The target is LYR motif-containing protein 2 from Mycena.

Target sequence: MVLTLRHFILKQQVFNLYRYAIRNTRAIHDPLTRKETIMWIRAEFERNRHLTDLALIEDKLKMGRRELKQVLPTASSSSHSH

Starting antibody Fv, numbered sequentially along each chain: VH: EVKLLESGPGLVQPSQTLSLTCTVSGFSLNPIAASWVRQPPGKGLEWIAAIGLLGSTYYNSALKSRLSINRDTSKSQVFLKMNSLQTEDTAIYFCTRRYIIENGFYWGPGTMVTVSS VL: DIQMTQSPPSLSASLGDKVTITCQASQDLDFGPAWYQQKPGKAPRQLIRYVEYLALGTPSRFSGSGSGRDFSFSISNVASEDIASYYCLQRFPEFTFGAGTKLEIK

Computed backbone of the complex, before any changes:
Amino acid sequence: MVLTLRHFILKQQVFNLYRYAIRNTRAIHDPLTRKETIMWIRAEFERNRHLTDLALIEDKLKMGRRELKQVLPTASSSSHSH
Amino acid sequence: EVKLLESGPGLVQPSQTLSLTCTVSGFSLNPIAASWVRQPPGKGLEWIAAIGLLGSTYYNSALKSRLSINRDTSKSQVFLKMNSLQTEDTAIYFCTRRYIIENGFYWGPGTMVTVSS
Amino acid sequence: DIQMTQSPPSLSASLGDKVTITCQASQDLDFGPAWYQQKPGKAPRQLIRYVEYLALGTPSRFSGSGSGRDFSFSISNVASEDIASYYCLQRFPEFTFGAGTKLEIK
Repeated sequence: MVLTLRHFILKQQVFNLYRYAIRNTRAIHDPLTRKETIMWIRAEFERNRHLTDLALIEDKLKMGRRELKQVLPTASSSSHSH
Repeated sequence: EVKLLESGPGLVQPSQTLSLTCTVSGFSLNPIAASWVRQPPGKGLEWIAAIGLLGSTYYNSALKSRLSINRDTSKSQVFLKMNSLQTEDTAIYFCTRRYIIENGFYWGPGTMVTVSS
Repeated sequence: DIQMTQSPPSLSASLGDKVTITCQASQDLDFGPAWYQQKPGKAPRQLIRYVEYLALGTPSRFSGSGSGRDFSFSISNVASEDIASYYCLQRFPEFTFGAGTKLEIK
């Protein structure tokens, strides 16, 4: 497979999404729950790191951004309790 | 409070396809992971499939060719499909879910599946 | 695949005894095992979240230890309510239960 500039850009976006996910685990109060959550995030990203199909990578990035917001707490989650 | 419930056919015939559903009540967040575990009568626990927070799937290697795990996050449902059932697939099937809250680890009561002609 | 060799397959103990169950992994584990208790007709209950860390509500007479491939689970001061089957669980990247240990009181 010959890698293009687009592949490099998407790989960087995947790495950025991974760092975003790990950073947001800081809001998890229970340290052991945080540790397990990090292990799941790591496993999910490792499962997909070999993808080279650009359309598939883009679809998974879009889905990943949406799903992470629905699973991980955010800094504002406690203020949005109503 | 969080309660999980498995639902399935109860009795099925050999060679048929098993379809199981796990639902949750009392909770609005999506889990970081959901899994299926089975236990044949009188035997030990066997982890058979899991689905992670980004939708990646994990399967018991001995069963992988016959398994499919899926989910619908909008309905908080997790599904298991197992093809080519045999009598050895007779077991109680448990759903488990992991949520990012303290003690957010839940098991359903299990559903019995009997594979018999 | 990682294999988990759990022993013994059964134990008979007197009330007040200390018992120990072991699990050996086929390779070193990055994320140590959990331990589960299952009473007849019930869903399993997690007693130990990973290695030595008790789940909330687990009595302190339960303990775990280990590193690398070799892990232990102990019950001090065995009581009648401890009659159950016990399982180790290895996670990440795959998920494997040990074969289980049935504890009986003699």

All structures and binding changes described here are computational predictions, not experimental observations.

Does the variant with heavy L54N/S56E/R98S and light R49T retain less predicted affinity than the starting design, our first template? Yes, far less, and the model cannot place it reliably. In the template, heavy Leu54 packs on target Glu44, Phe45 and Leu68, and heavy Ser56 hydrogen-bonds to Glu44. Heavy Arg98 and light Arg49 form salt bridges with target Glu36 and Asp30, respectively. Removing both bridges and a hydrophobic side chain, while putting an acid beside Glu44, probably costs too much at once.

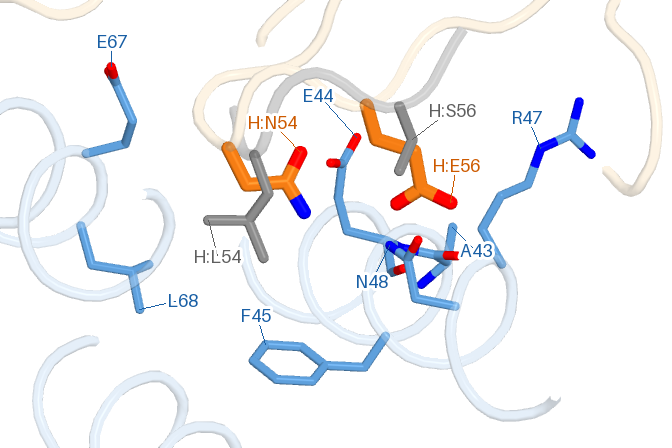
Heavy L54N/S56E is laid onto the template's pose near target Glu44, Phe45 and Leu68, with old side chains gray, new ones orange and target residues blue. Throughout, dashed lines are the polar contacts of just the one model drawn; the text follows the consensus of the predictions, so the two can differ.

Does heavy N30T/I32L/L53F with light F95W impair modelled binding? No, binding is left about intact, and the template stays. Heavy Phe53 adds packing on target Leu68, and heavy Thr30 settles against target Val71. However, heavy Leu32 loses Val71, and light Trp95 only grazes target Trp40, which the phenylalanine packed against. Gains and losses may cancel.

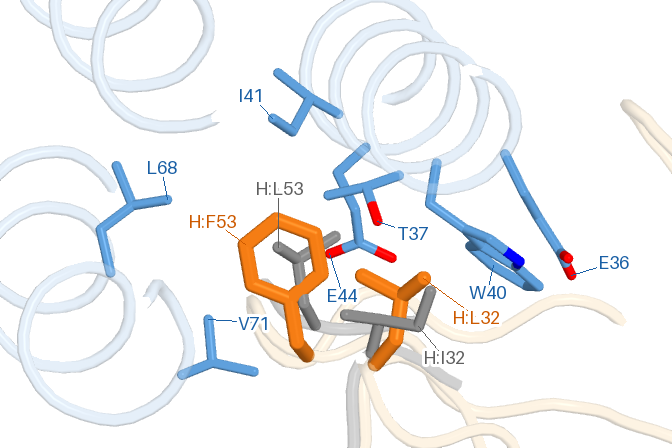
Heavy I32L/L53F is shown with target Thr37, Trp40, Leu68 and Val71.

With heavy G55K/Y99H, is the binder expected to become less sticky toward the target? Yes, less sticky. In CDR-H2, heavy Lys55 reaches target Met63 and forms a salt bridge with Glu67, but the glycine's backbone hydrogen bond to Glu44 disappears. Heavy residue 99 skims target Thr33 either way. An exposed salt bridge may be poor payment for disturbing the loop.

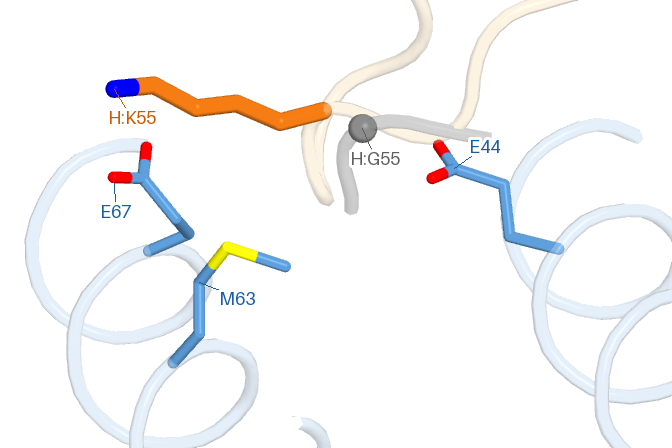
Heavy G55K is shown with target Glu44, Met63 and Glu67.

Would you expect heavy A33P/R98A to make this a weaker binder? Yes, the prediction is weaker. Heavy Pro33 still packs on target Trp40, but heavy Ala98, in CDR-H3, loses the arginine's bonds to target Thr33 and Glu36. Heavy Ile32 also slips off target Thr37 and Trp40. Light Arg49 picks up Glu36, apparently without making up for the lost packing.

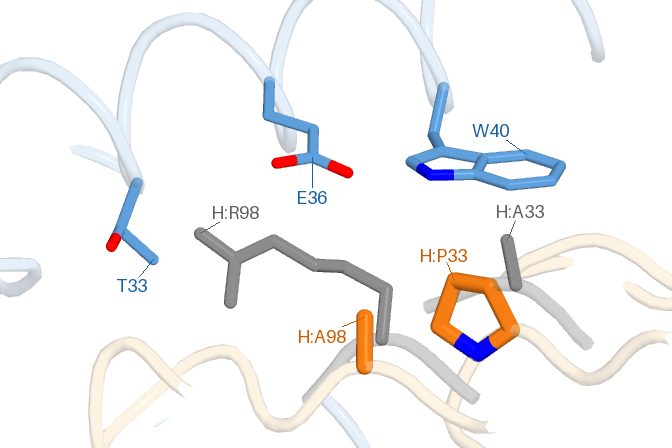
Heavy A33P/R98A is shown with target Thr33, Glu36 and Trp40.

What is the effect of heavy L53F/S56N on computed affinity? Affinity increases, and this variant becomes the template. Heavy Phe53 trades target Trp40 for Leu68, keeps Ile41 and Val71, and adds a backbone hydrogen bond to Glu44. Heavy Asn56 bonds to target Glu44 and Lys60 and packs on Arg47. An amide both donates and accepts hydrogen bonds, which suits these mixed charges, though the two mutations share the credit.

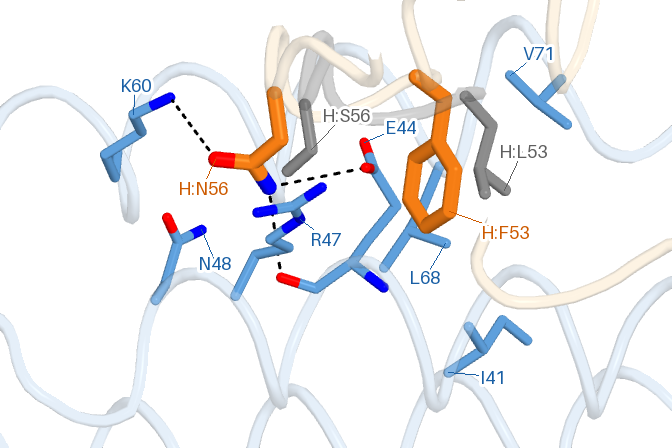
Heavy L53F/S56N is shown with target Ile41, Glu44, Arg47, Lys60 and Leu68.

Does the variant with heavy F27V and light R49F hold less predicted affinity than this template? Yes, it holds less. Heavy residue 27 has no lasting target contact in either form. Light Arg49, a framework residue, paired with target Asp30, packed on Leu32 and bonded to Thr33, whereas phenylalanine merely brushes Thr33. Losing a positive charge beside an acid is the likely cost.

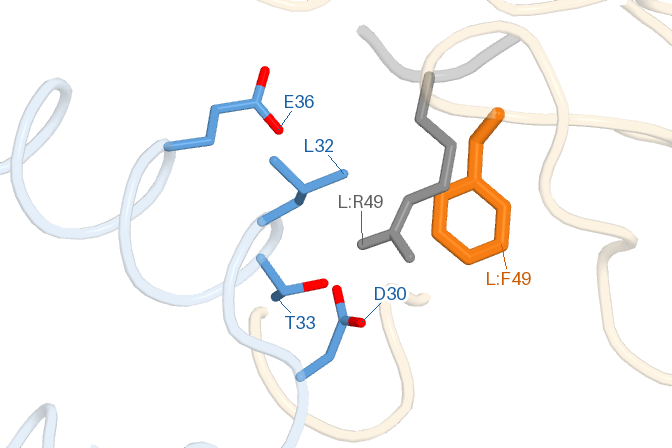
Light R49F is shown with target Asp30, Leu32 and Thr33.

Does heavy I32N/R98M impair binding in the model? Yes, binding is impaired. Heavy Asn32, in CDR-H1, gives up the isoleucine's packing on target Thr37 and Trp40, as might be expected of a polar group against a greasy surface. Heavy Met98 gains a backbone hydrogen bond to Trp40 but loses target Thr33 and Glu36. Either mutation could be responsible.

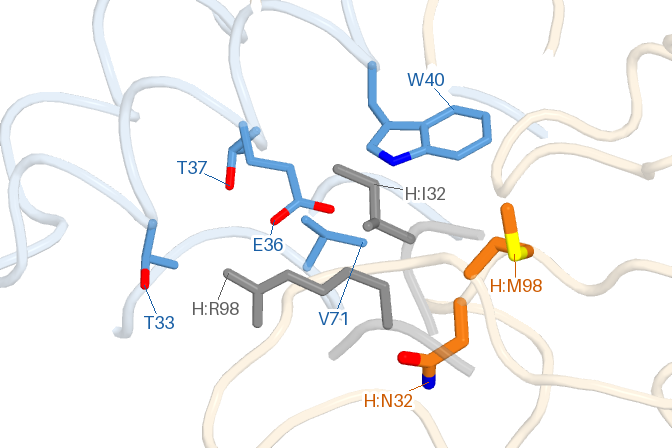
Heavy I32N/R98M is shown with target Thr33, Glu36, Thr37 and Trp40.

Can you tell whether heavy P31S/A33I/G55A makes the binder less sticky? It is predicted to become stickier, and all three mutations enter the template. Heavy Ala55 packs on target Met63, which the glycine only grazed. Heavy Ile33 offers target Trp40 a larger hydrophobic side chain, while heavy Ser31, like the proline, hardly meets target Val71. Snugger nonpolar packing is a plausible explanation.

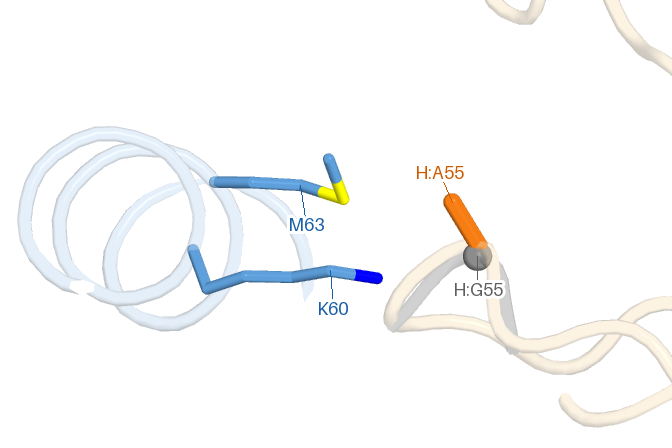
Heavy G55A is shown with target Lys60 and Met63.

Might heavy S28P/L54E/T57Y with light F92V give a weaker binder? Yes, a far weaker one by prediction, with no dependable placement on the target. Heavy Glu54 would put an acid beside target Glu44, where leucine packed against Phe45. Light Val92 shortens a side chain that lay on target Met39 and Trp40. Both are plausible liabilities, though the other two mutations cannot be cleared.

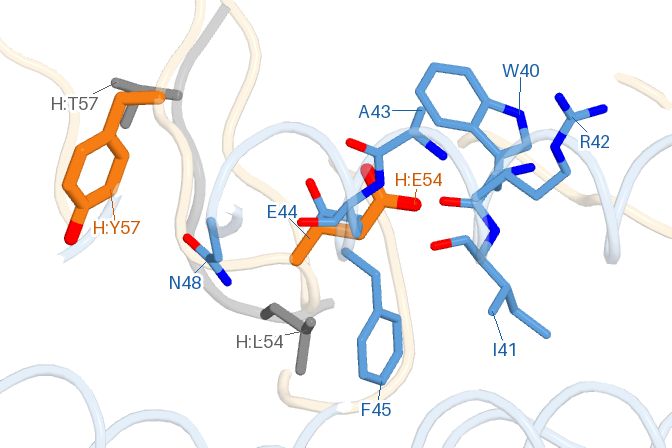
Heavy L54E/T57Y is laid onto the template's pose near target Glu44, Phe45 and Asn48.

How does heavy F53L/E102S affect modelled affinity? Affinity decreases. Heavy Leu53 touches target Glu67 and Leu68 but lets go of Ile41 and Val71, and heavy Asn30 loses its backbone hydrogen bond to target Gln70. Heavy residue 102 has little contact before or after, suggesting that the phenylalanine matters because it spans this hydrophobic patch better.

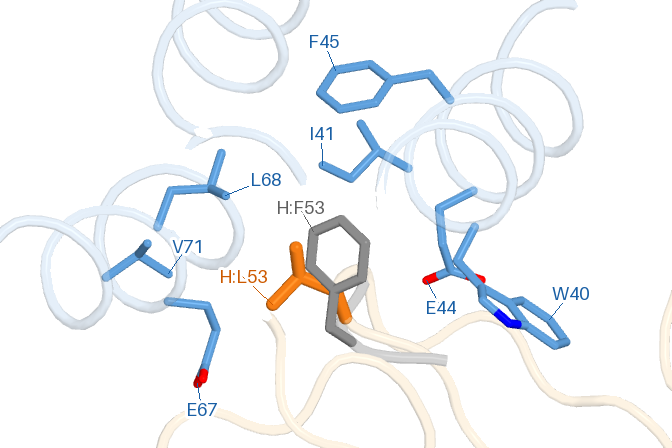
Heavy F53L is shown with target Ile41, Glu67, Leu68 and Val71.

Does the variant with heavy L29N/F105R and light F31W/Y50F retain less computed affinity than the template? Yes, far less. Light Trp31 loses packing on target Glu36, and light Phe50 lacks the hydroxyl that bonded to target Lys35. Heavy residues 29 and 105 had little target contact, yet heavy Asn30 now loses target Glu67 and Gln70. Replacing hydrophobic residues that support the loops may have unsettled them.

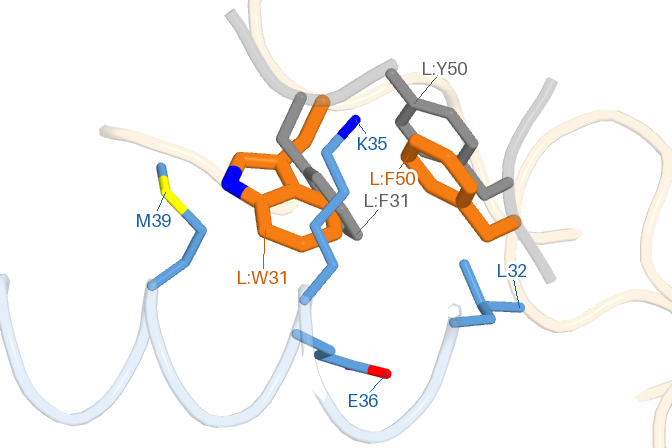
Light F31W/Y50F is shown with target Leu32, Lys35, Glu36 and Met39.

Does heavy L54V/Y58L with light F92Y impair predicted binding? Yes, severely, and no convincing bound arrangement emerges. Heavy Val54 may be too short to reach target Phe45, and heavy Leu58 cannot make the tyrosine's hydrogen bond to target Glu44. Light Tyr92 brings a hydroxyl toward target Met39 and Trp40. Each replacement of heavy Leu54 so far has come with a large loss, though always alongside other mutations.

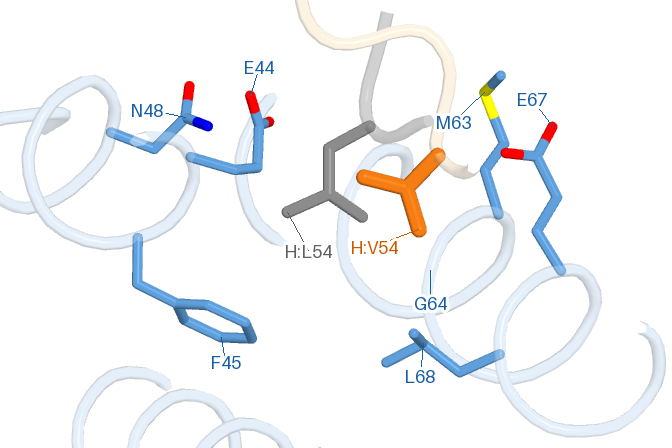
Heavy L54V is shown with target Glu44, Phe45 and Leu68.

With heavy F27Y/A55N and light E94V, does the modelled binder become less sticky? No, it is about equally sticky, and the template is kept. Heavy Asn55 still packs on target Met63, and heavy Tyr27 stays clear of the target. Light Val94 gives up a salt bridge to target Arg47, so that bridge appears dispensable here.

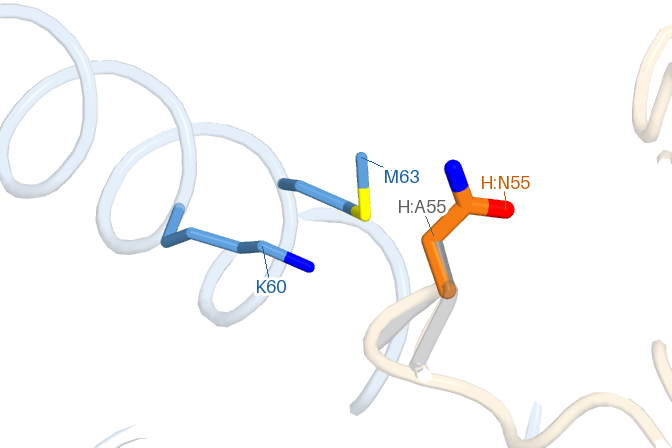
Heavy A55N is shown with target Lys60 and Met63.

Would heavy I32F/F53Y make this a weaker binder? Yes, it is computed to be much weaker, and its position on the target is uncertain. Heavy Ile32 and Phe53 both packed on target Val71, the former also on Trp40 and the latter on Ile41 and Leu68. A new ring and an added hydroxyl could crowd this shared hydrophobic surface.

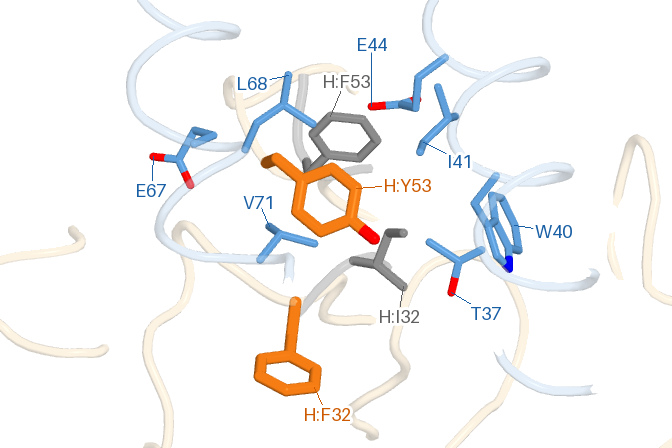
Heavy I32F/F53Y is laid onto the template's pose near target Trp40, Ile41, Leu68 and Val71.

What does heavy F53L/A55S/N56R do to expected affinity? Affinity decreases sharply. Heavy Arg56 sets a positive charge beside target Arg47 and forfeits the asparagine's hydrogen bonds to Glu44 and Lys60. Heavy Leu53 loses target Leu68 and Val71, heavy Ser55 leaves Met63, and heavy Leu54 comes off Phe45. Repulsion and poorer packing probably combine to disrupt CDR-H2.

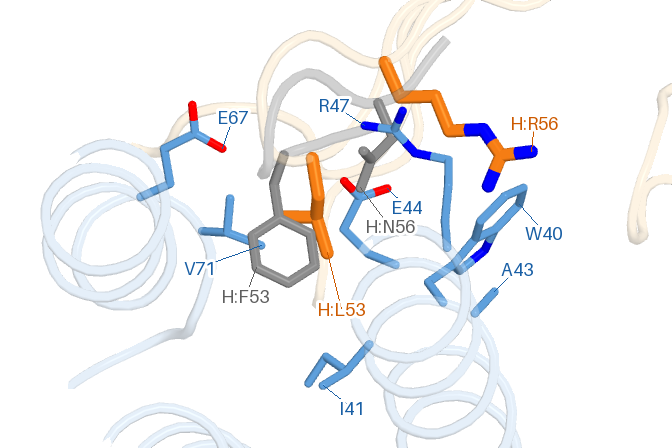
Heavy F53L/N56R is shown with target Ile41, Glu44, Arg47 and Val71.

Does the variant with heavy N30H/R98F and light E52S/Y53H retain less predicted affinity than the template? No, it holds more, and it becomes the template. Heavy Phe98 gives up the salt bridge to target Glu36 but packs on Glu36, Thr37 and Trp40, while light Arg49 takes over the charge pairing. Heavy His30 keeps its bonds to target Glu67 and Gln70, light His53 stays on target Leu32, and light Ser52 makes no lasting contact. The ring at heavy 98 may supply packing that serine, alanine and methionine could not, although no variant isolates it.

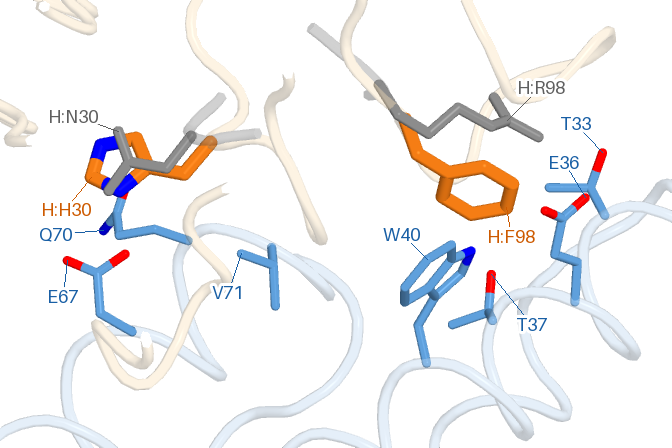
Heavy N30H/R98F is shown with target Glu36, Thr37, Trp40, Glu67 and Gln70.

This is the best design overall, with a confidently modelled interface and far stronger predicted binding than the start. It carries heavy N30H/P31S/A33I/L53F/G55A/S56N/R98F and light E52S/Y53H.

Final sequence: VH: EVKLLESGPGLVQPSQTLSLTCTVSGFSLHSIIASWVRQPPGKGLEWIAAIGFLANTYYNSALKSRLSINRDTSKSQVFLKMNSLQTEDTAIYFCTRFYIIENGFYWGPGTMVTVSS VL: DIQMTQSPPSLSASLGDKVTITCQASQDLDFGPAWYQQKPGKAPRQLIRYVSHLALGTPSRFSGSGSGRDFSFSISNVASEDIASYYCLQRFPEFTFGAGTKLEIK

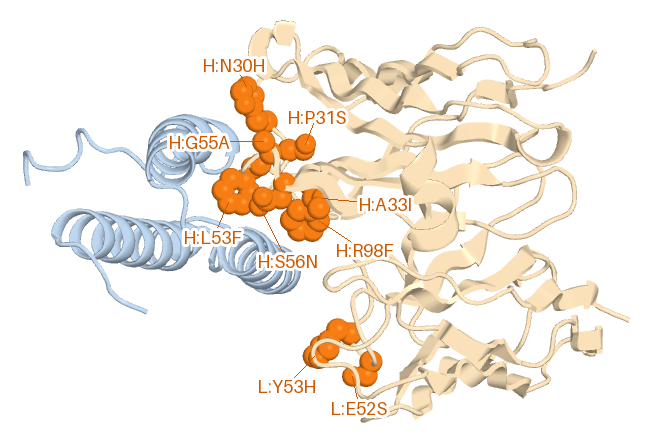
The final complex is shown with the target pale blue, the binder pale orange and side chains that differ from the start as orange spheres.

The predictions favor a binder that covers the target's helical, hydrophobic face. Target Trp40 is central, met by isoleucines at heavy 32 and 33 and phenylalanines at heavy 98, light 92 and light 95. Phenylalanine at heavy 53 spans target Ile41, Leu68 and Val71, leucine at heavy 54 reaches Phe45, and alanine at heavy 55 suffices for Met63.

Around that core, they favor neutral hydrogen-bonding groups, heavy Asn56 and Tyr58, at target Glu44, and a residue at heavy 30 that holds Glu67 and Gln70. Target Asp30 and Glu36 suit positive partners, supplied by light Arg49 and Arg91.

Since mutations were always tested in groups, the warnings are inferences. The predictions argue against charged residues at heavy 54 to 56, replacing heavy Leu54 or light Arg49, polar or bulky residues at heavy 32, and removing heavy Arg98 without supplying packing in its place.